# A minibinder for a Mut7-C RNase domain

The binder covers a surface of a halobacterial Mut7-C RNase domain-containing protein where two helices, a pair of strand residues and several loops present a mix of aromatic and charged side chains.

Target sequence: MARRLLLDVMLGKLARYLRMCGYDAAYALDHGVEADDDVLALARDEDRQLVTRDRQLAERAPGGVHVGSREIEDQLRELRREGFELTLSDRPTRCGRCNGRVEPVDAGEAVPDYAPDPADTPCHRCRDCGQVFWKGSHWDDVRERLARL

Starting binder, 93 residues: GESLAEKLLRMIKNAFYFFTALMLVDVVEVFVKKNGIDDKEFVRELRKIADEYDDGKISLEELKEKIRELLKKNGFSDEFIEEFLKIIEEFLN

Backbone model:
Amino acid sequence: MARRLLLDVMLGKLARYLRMCGYDAAYALDHGVEADDDVLALARDEDRQLVTRDRQLAERAPGGVHVGSREIEDQLRELRREGFELTLSDRPTRCGRCNGRVEPVDAGEAVPDYAPDPADTPCHRCRDCGQVFWKGSHWDDVRERLARL
Amino acid sequence: GESLAEKLLRMIKNAFYFFTALMLVDVVEVFVKKNGIDDKEFVRELRKIADEYDDGKISLEELKEKIRELLKKNGFSDEFIEEFLKIIEEFLN
């Protein structure tokens, strides 16, 4: 069963990593939500599992997950210990920027100037925000980092 | 009229989900390829600096200083360098 997550305001970078791993990972500040009661209400209303650095807030949320570290690699290790699968999929499914769903770009489709030619390099586009991404050296670096956890 | 420098800054701003310095290098590599620029040494030097940062060997401030030096060496204006470094700090911080 796919986990649907909500990350609190302190975990924006972790949210991006989780999106790269294929998780539906909402980020509280993207929704304009910061106060504890509002975070809990958002998690409940959208049926999301809360991930937070605040232990007491995690205990208030059904199925809430506490991550104690400020460092991203340690946060990822804490999530792995909680049973999260942390691998980059061959087929990206979530936008790292906005959490929207992504789809492949056809070889003849126009892409923004920052992206490589889709005929040369497979690209994916977010349905919601239009961000295009591809598997460059940054992707390989993240994959290797996740493999070393 | 958009200059090459202005185009590069726009491309970096629009590639808006940097959380590693290597992502910056990948965008610069796309830029040089699309504009017919044969500047393999510039890309190689930038990648070396980015690897050091992403491996935790240098701080964000050291990354910015090394990139400033590289950009000055390659003839970029102070105005361009200032904006480039602001983008880096905003996305990697």

All structures and effects on binding here are judgements from computer modelling, not measurements. Each mutant is built on and compared with the reference, the best design so far.

## The second helix and the end of the first

When D26H is applied, binding is predicted to weaken greatly. In the binder's second helix, D26 lies against target G136 and hydrogen-bonds to the backbone and side chains of S137 and H138. A carboxylate suits the exposed backbone NH groups at the start of a helix, and histidine probably cannot replace it. The mutant has no reliable docked structure.

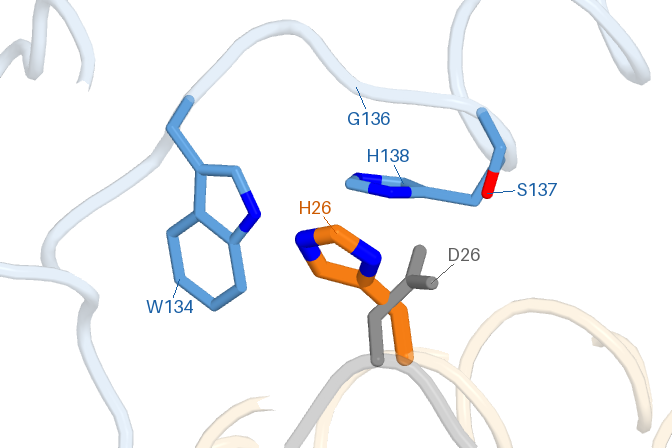
D26H beside target W134, G136, S137 and H138, with the old side chain gray, the new one orange and target residues blue. In every panel, a dashed line is a polar contact in that particular model; the text follows the consensus of the predictions, so the two can differ.

For the N14A+D26G variant, the modelled interface binds worse. Binder A14, in the first helix, still rests on target Y114 but lacks the asparagine's hydrogen bond to the Q131 backbone. Binder G26 only grazes target W134 and H138. Either loss could contribute.

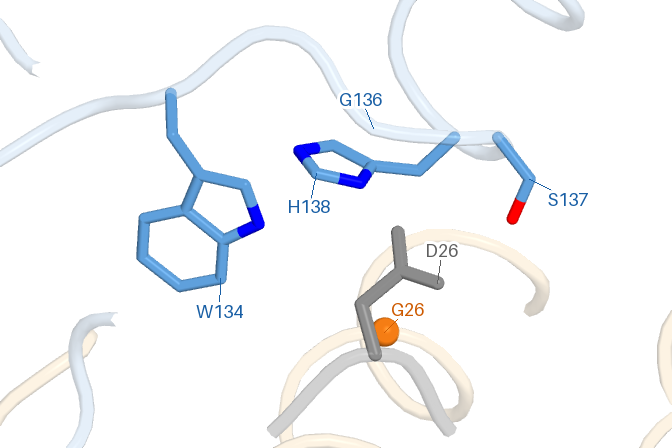
D26G with target W134, G136, S137 and H138.

What N14V+D26G is expected to do to binding is weaken it sharply. No dependable binding mode emerges. Only valine distinguishes this mutant from the preceding one, so its branched side chain may suit the helix end less well than alanine does.

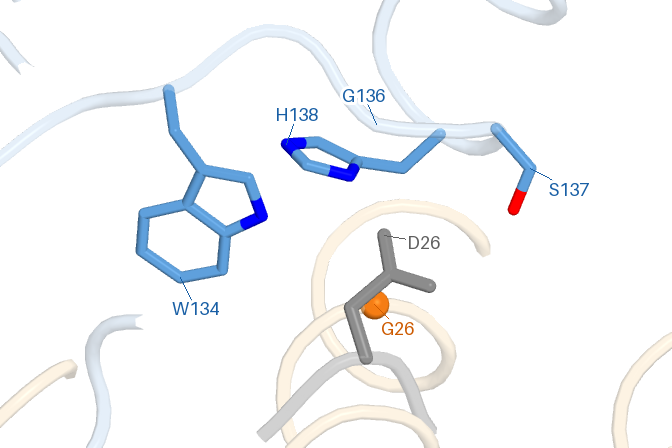
D26G in the N14V+D26G mutant, with target W134, G136, S137 and H138.

Mutant N14E shows enhanced predicted binding. Like asparagine, the glutamate lies on target Y114 and bonds to the Q131 backbone, while binder F16 loses touch with target R97. These contacts do not explain the gain. N14E enters the reference.

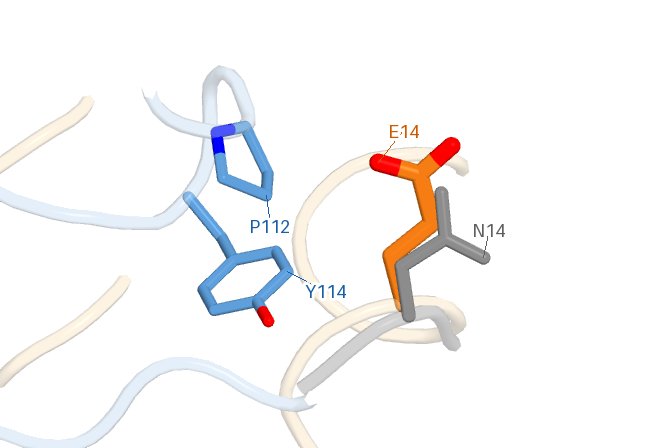
N14E beside target P112 and Y114.

## Around target H138 and D141

When F18W is applied, contact with the target should strengthen. In the loop between the binder's first two helices, F18 touches only target M20, whereas tryptophan also reaches H138 and V142. The larger ring plausibly buries more nonpolar surface, and the edit is kept.

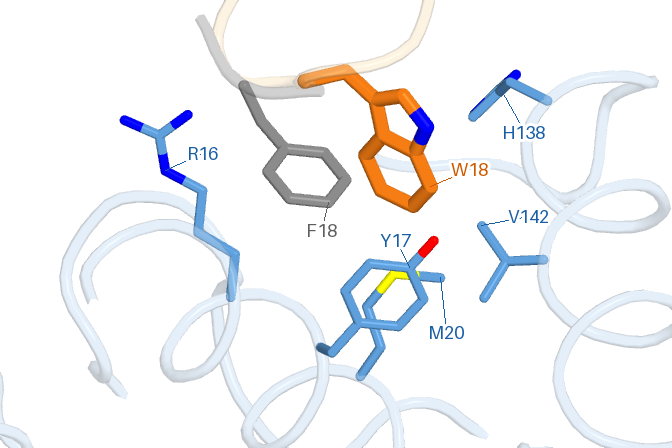
F18W among target R16, Y17, M20, H138 and V142.

The D26Y variant is computed to bind far worse. It cannot be placed on the target with confidence. As with histidine, the likely problem is a bulky ring where a compact carboxylate bonded to target S137 and H138.

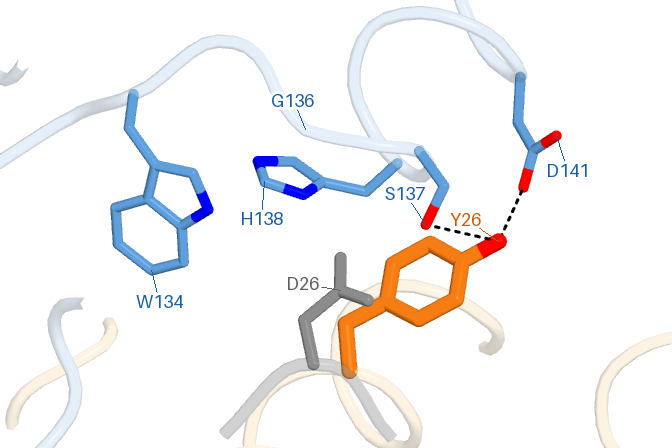
D26Y with target W134, G136, S137, H138 and D141.

The predicted effect of R10M+D54Y is to weaken binding severely. Binder R10, in the first helix, forms a salt bridge with target D113. Binder D54, in the third, bonds to the backbone of target R145 despite the like charge of nearby D141. Neither replacement holds a stable contact, and their separate costs are unknown.

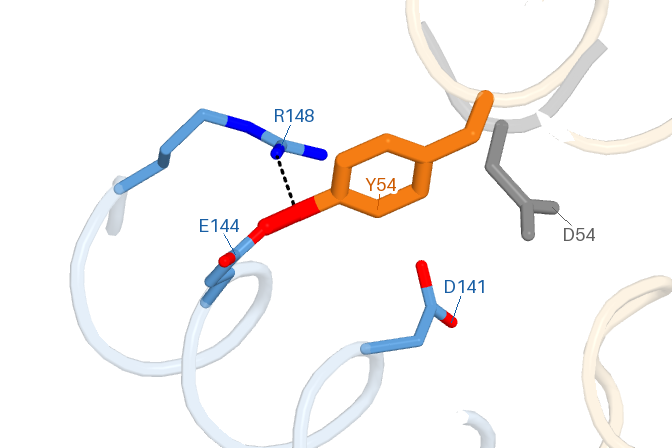
D54Y with target D141, E144 and R148, the old binder overlaid on the new pose.

Mutant F19G+D54E has enhanced binding in the model. The binder's loop residue F19 lies against target K13, R16, Y17 and V142, and glycine trades this packing for a backbone hydrogen bond with target Y17. Binder E54 repeats the aspartate's contacts. Glycine may let the loop settle more closely, since binder W18 now also reaches target L88 and W139, but neither edit is tested alone. Both are carried forward.

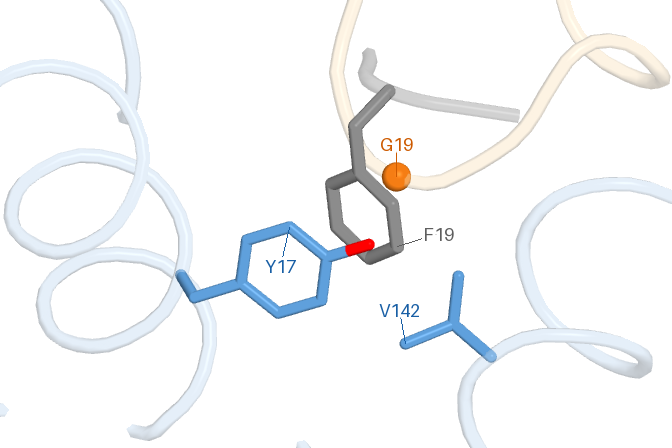
F19G with target Y17 and V142, the old binder overlaid on the new pose.

## The binder's loop and third helix

When Y17R+D51K is applied, predicted binding weakens. The binder's Y17 only brushes target R16, and its replacement only brushes R97. In the third helix, D51 has no lasting partner, while lysine forms salt bridges with target D141 and E144 but approaches the positive R148. Binder F16 loses target R16 and G96, and binder W18 loses M20. The new ion pairs may not repay this disturbed packing, though neither edit can be singled out.

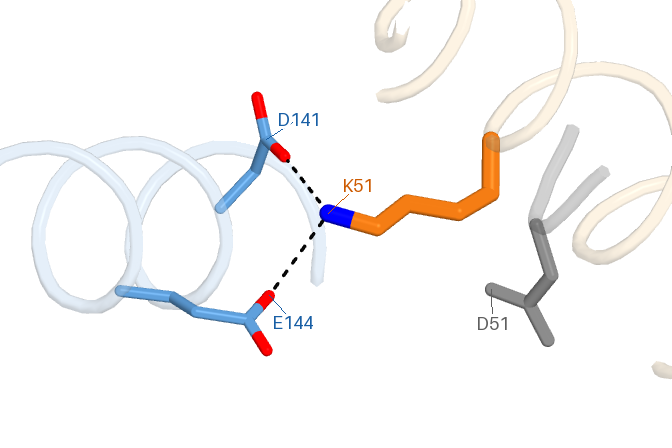
D51K beside target D141 and E144.

For the F16K variant, the interface is expected to bind worse. The binder's F16 ring nestles among target R16, G96, R97, Q131 and F133, whereas lysine hardly meets R97. Binder W18 also loses target M20, L88 and W139. A flexible cation is probably a poor substitute for a flat ring between two arginines.

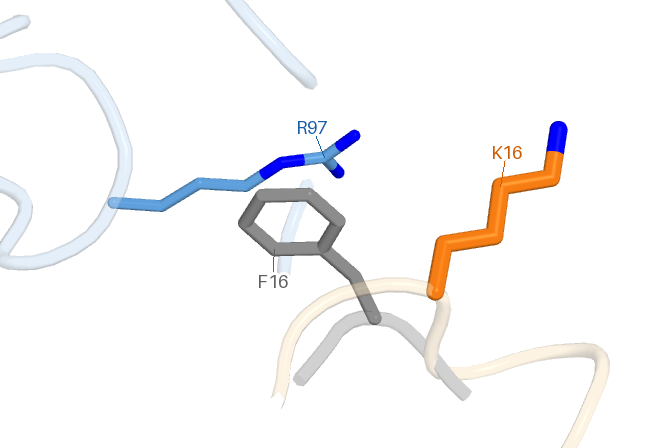
F16K with target R97, the old binder overlaid on the new pose.

What R47K does to modelled binding is weaken it. From the binder's third helix, R47 hydrogen-bonds to target S137, which lysine scarcely reaches. Binder F16 also loses several partners, despite new contacts nearby. With charge conserved, arginine's reach and hydrogen-bonding geometry seem to matter.

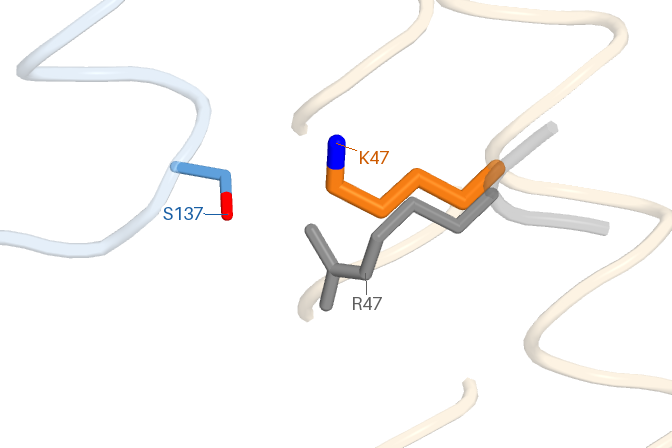
R47K beside target S137.

## Packing near target W134 and F133

Mutant W18P+M23Q shows greatly diminished predicted binding. Binder W18 fills the hollow formed by target M20, L88, H138, W139 and V142, while proline touches only R16. In the binder's second helix, M23 spans target W134 and H138, but glutamine retains only H138. Both edits remove nonpolar contact, and proline may also distort the loop.

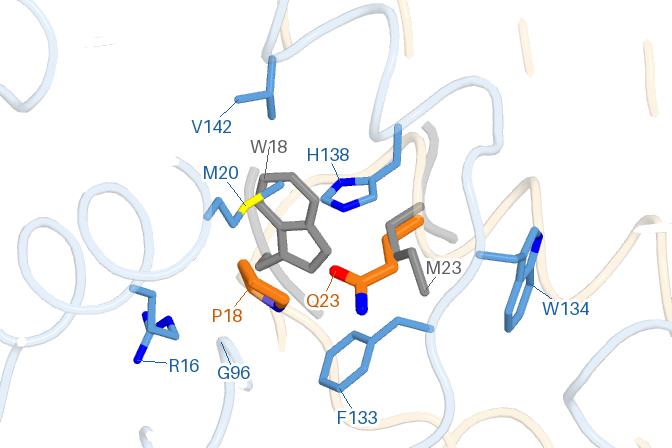
W18P+M23Q with target R16, M20, G96, F133, W134, H138 and V142.

When A15Y is applied, the hold on the target should weaken. The binder's loop alanine rests on target Y114. Tyrosine keeps that contact, adds W134 and hydrogen-bonds to H138, but neighbouring binder F16 loses target R16, G96 and R97. The extra bulk apparently shifts the loop at a cost exceeding the gain.

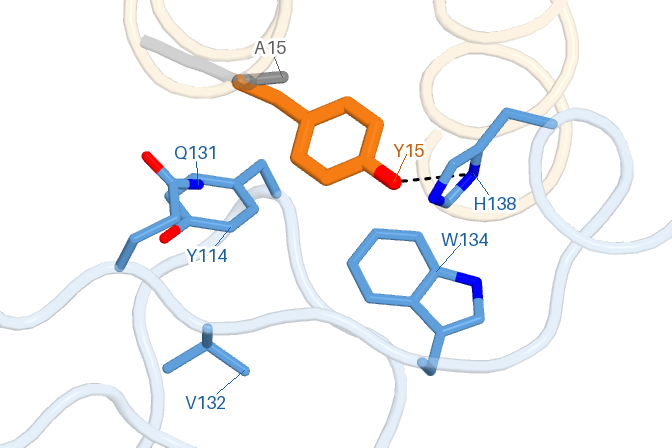
A15Y among target Y114, Q131, V132, W134 and H138.

The F16H variant binds worse in the prediction. Histidine keeps target G96, R97, Q131 and F133 but loses R16, and binder W18 loses target L88, W139 and V142. As with lysine here, the change extends to W18, suggesting that phenylalanine helps position the loop.

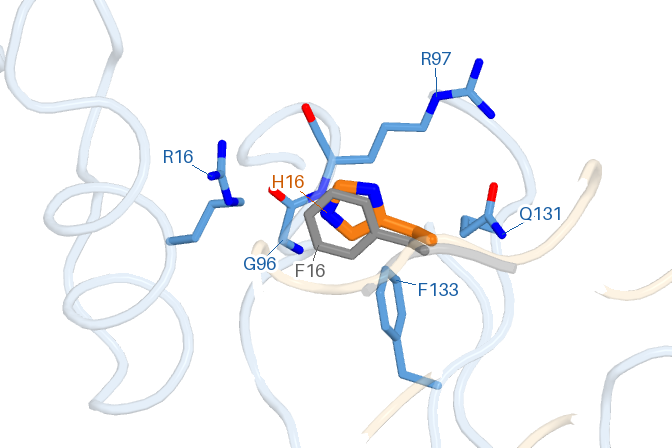
F16H among target R16, G96, R97, Q131 and F133.

The computed effect of M23Q alone is to weaken binding. Glutamine again keeps target H138 and loses W134, while binder W18 moves from target L88 and V142 toward G96 and F133. A polar amide probably suits these rings less well than methionine does. The larger drop for W18P+M23Q implies an additional cost from proline.

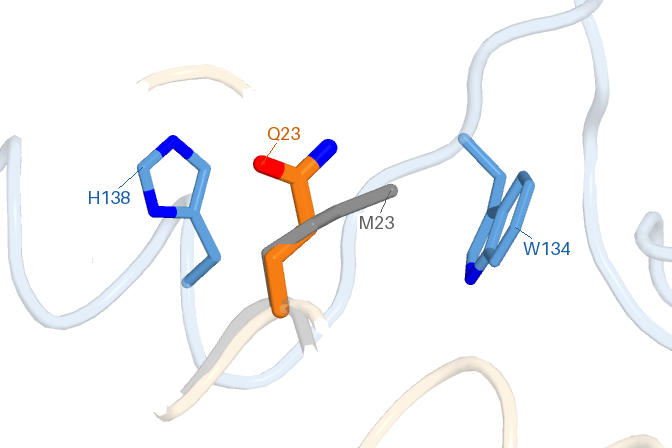
M23Q beside target W134 and H138.

## What the target surface favors

The best design carries N14E+F18W+F19G+D54E. It has a confidently modelled interface and is predicted to bind far better than the starting binder.

Final sequence: GESLAEKLLRMIKEAFYWGTALMLVDVVEVFVKKNGIDDKEFVRELRKIADEYEDGKISLEELKEKIRELLKKNGFSDEFIEEFLKIIEEFLN

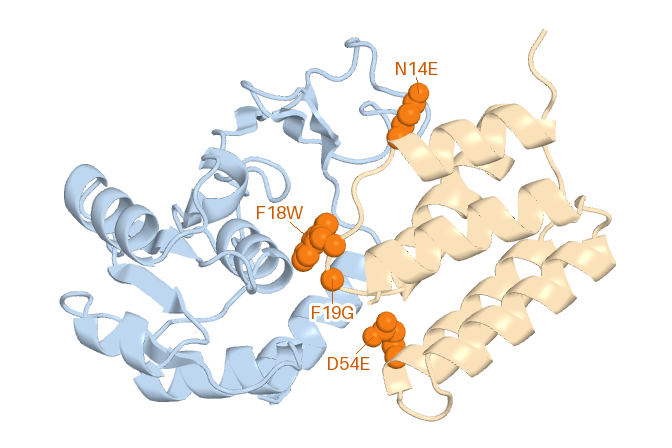
The final complex, target pale blue and binder pale orange, with side chains that differ from the start as orange spheres.

The predictions favor a polar anchor at target S137 and H138: aspartate at binder position 26, supported by arginine at 47. Beside it they favor nonpolar packing, with phenylalanine at 16 near target R97 and F133, tryptophan at 18 against M20 and V142, and methionine at 23 on W134. Along target Y114, they prefer glutamate at binder position 14 and a small residue at 15. Glycine at 19 and glutamate at 54 are supported only as a pair, and the salt bridge from binder R10 to target D113 is retained without being tested alone.

The models argue against rings at binder position 26, polar replacements at 16 and 23, proline at 18 and lysine at 47. They also discourage new contacts that come at the expense of the packing of binder F16 and W18.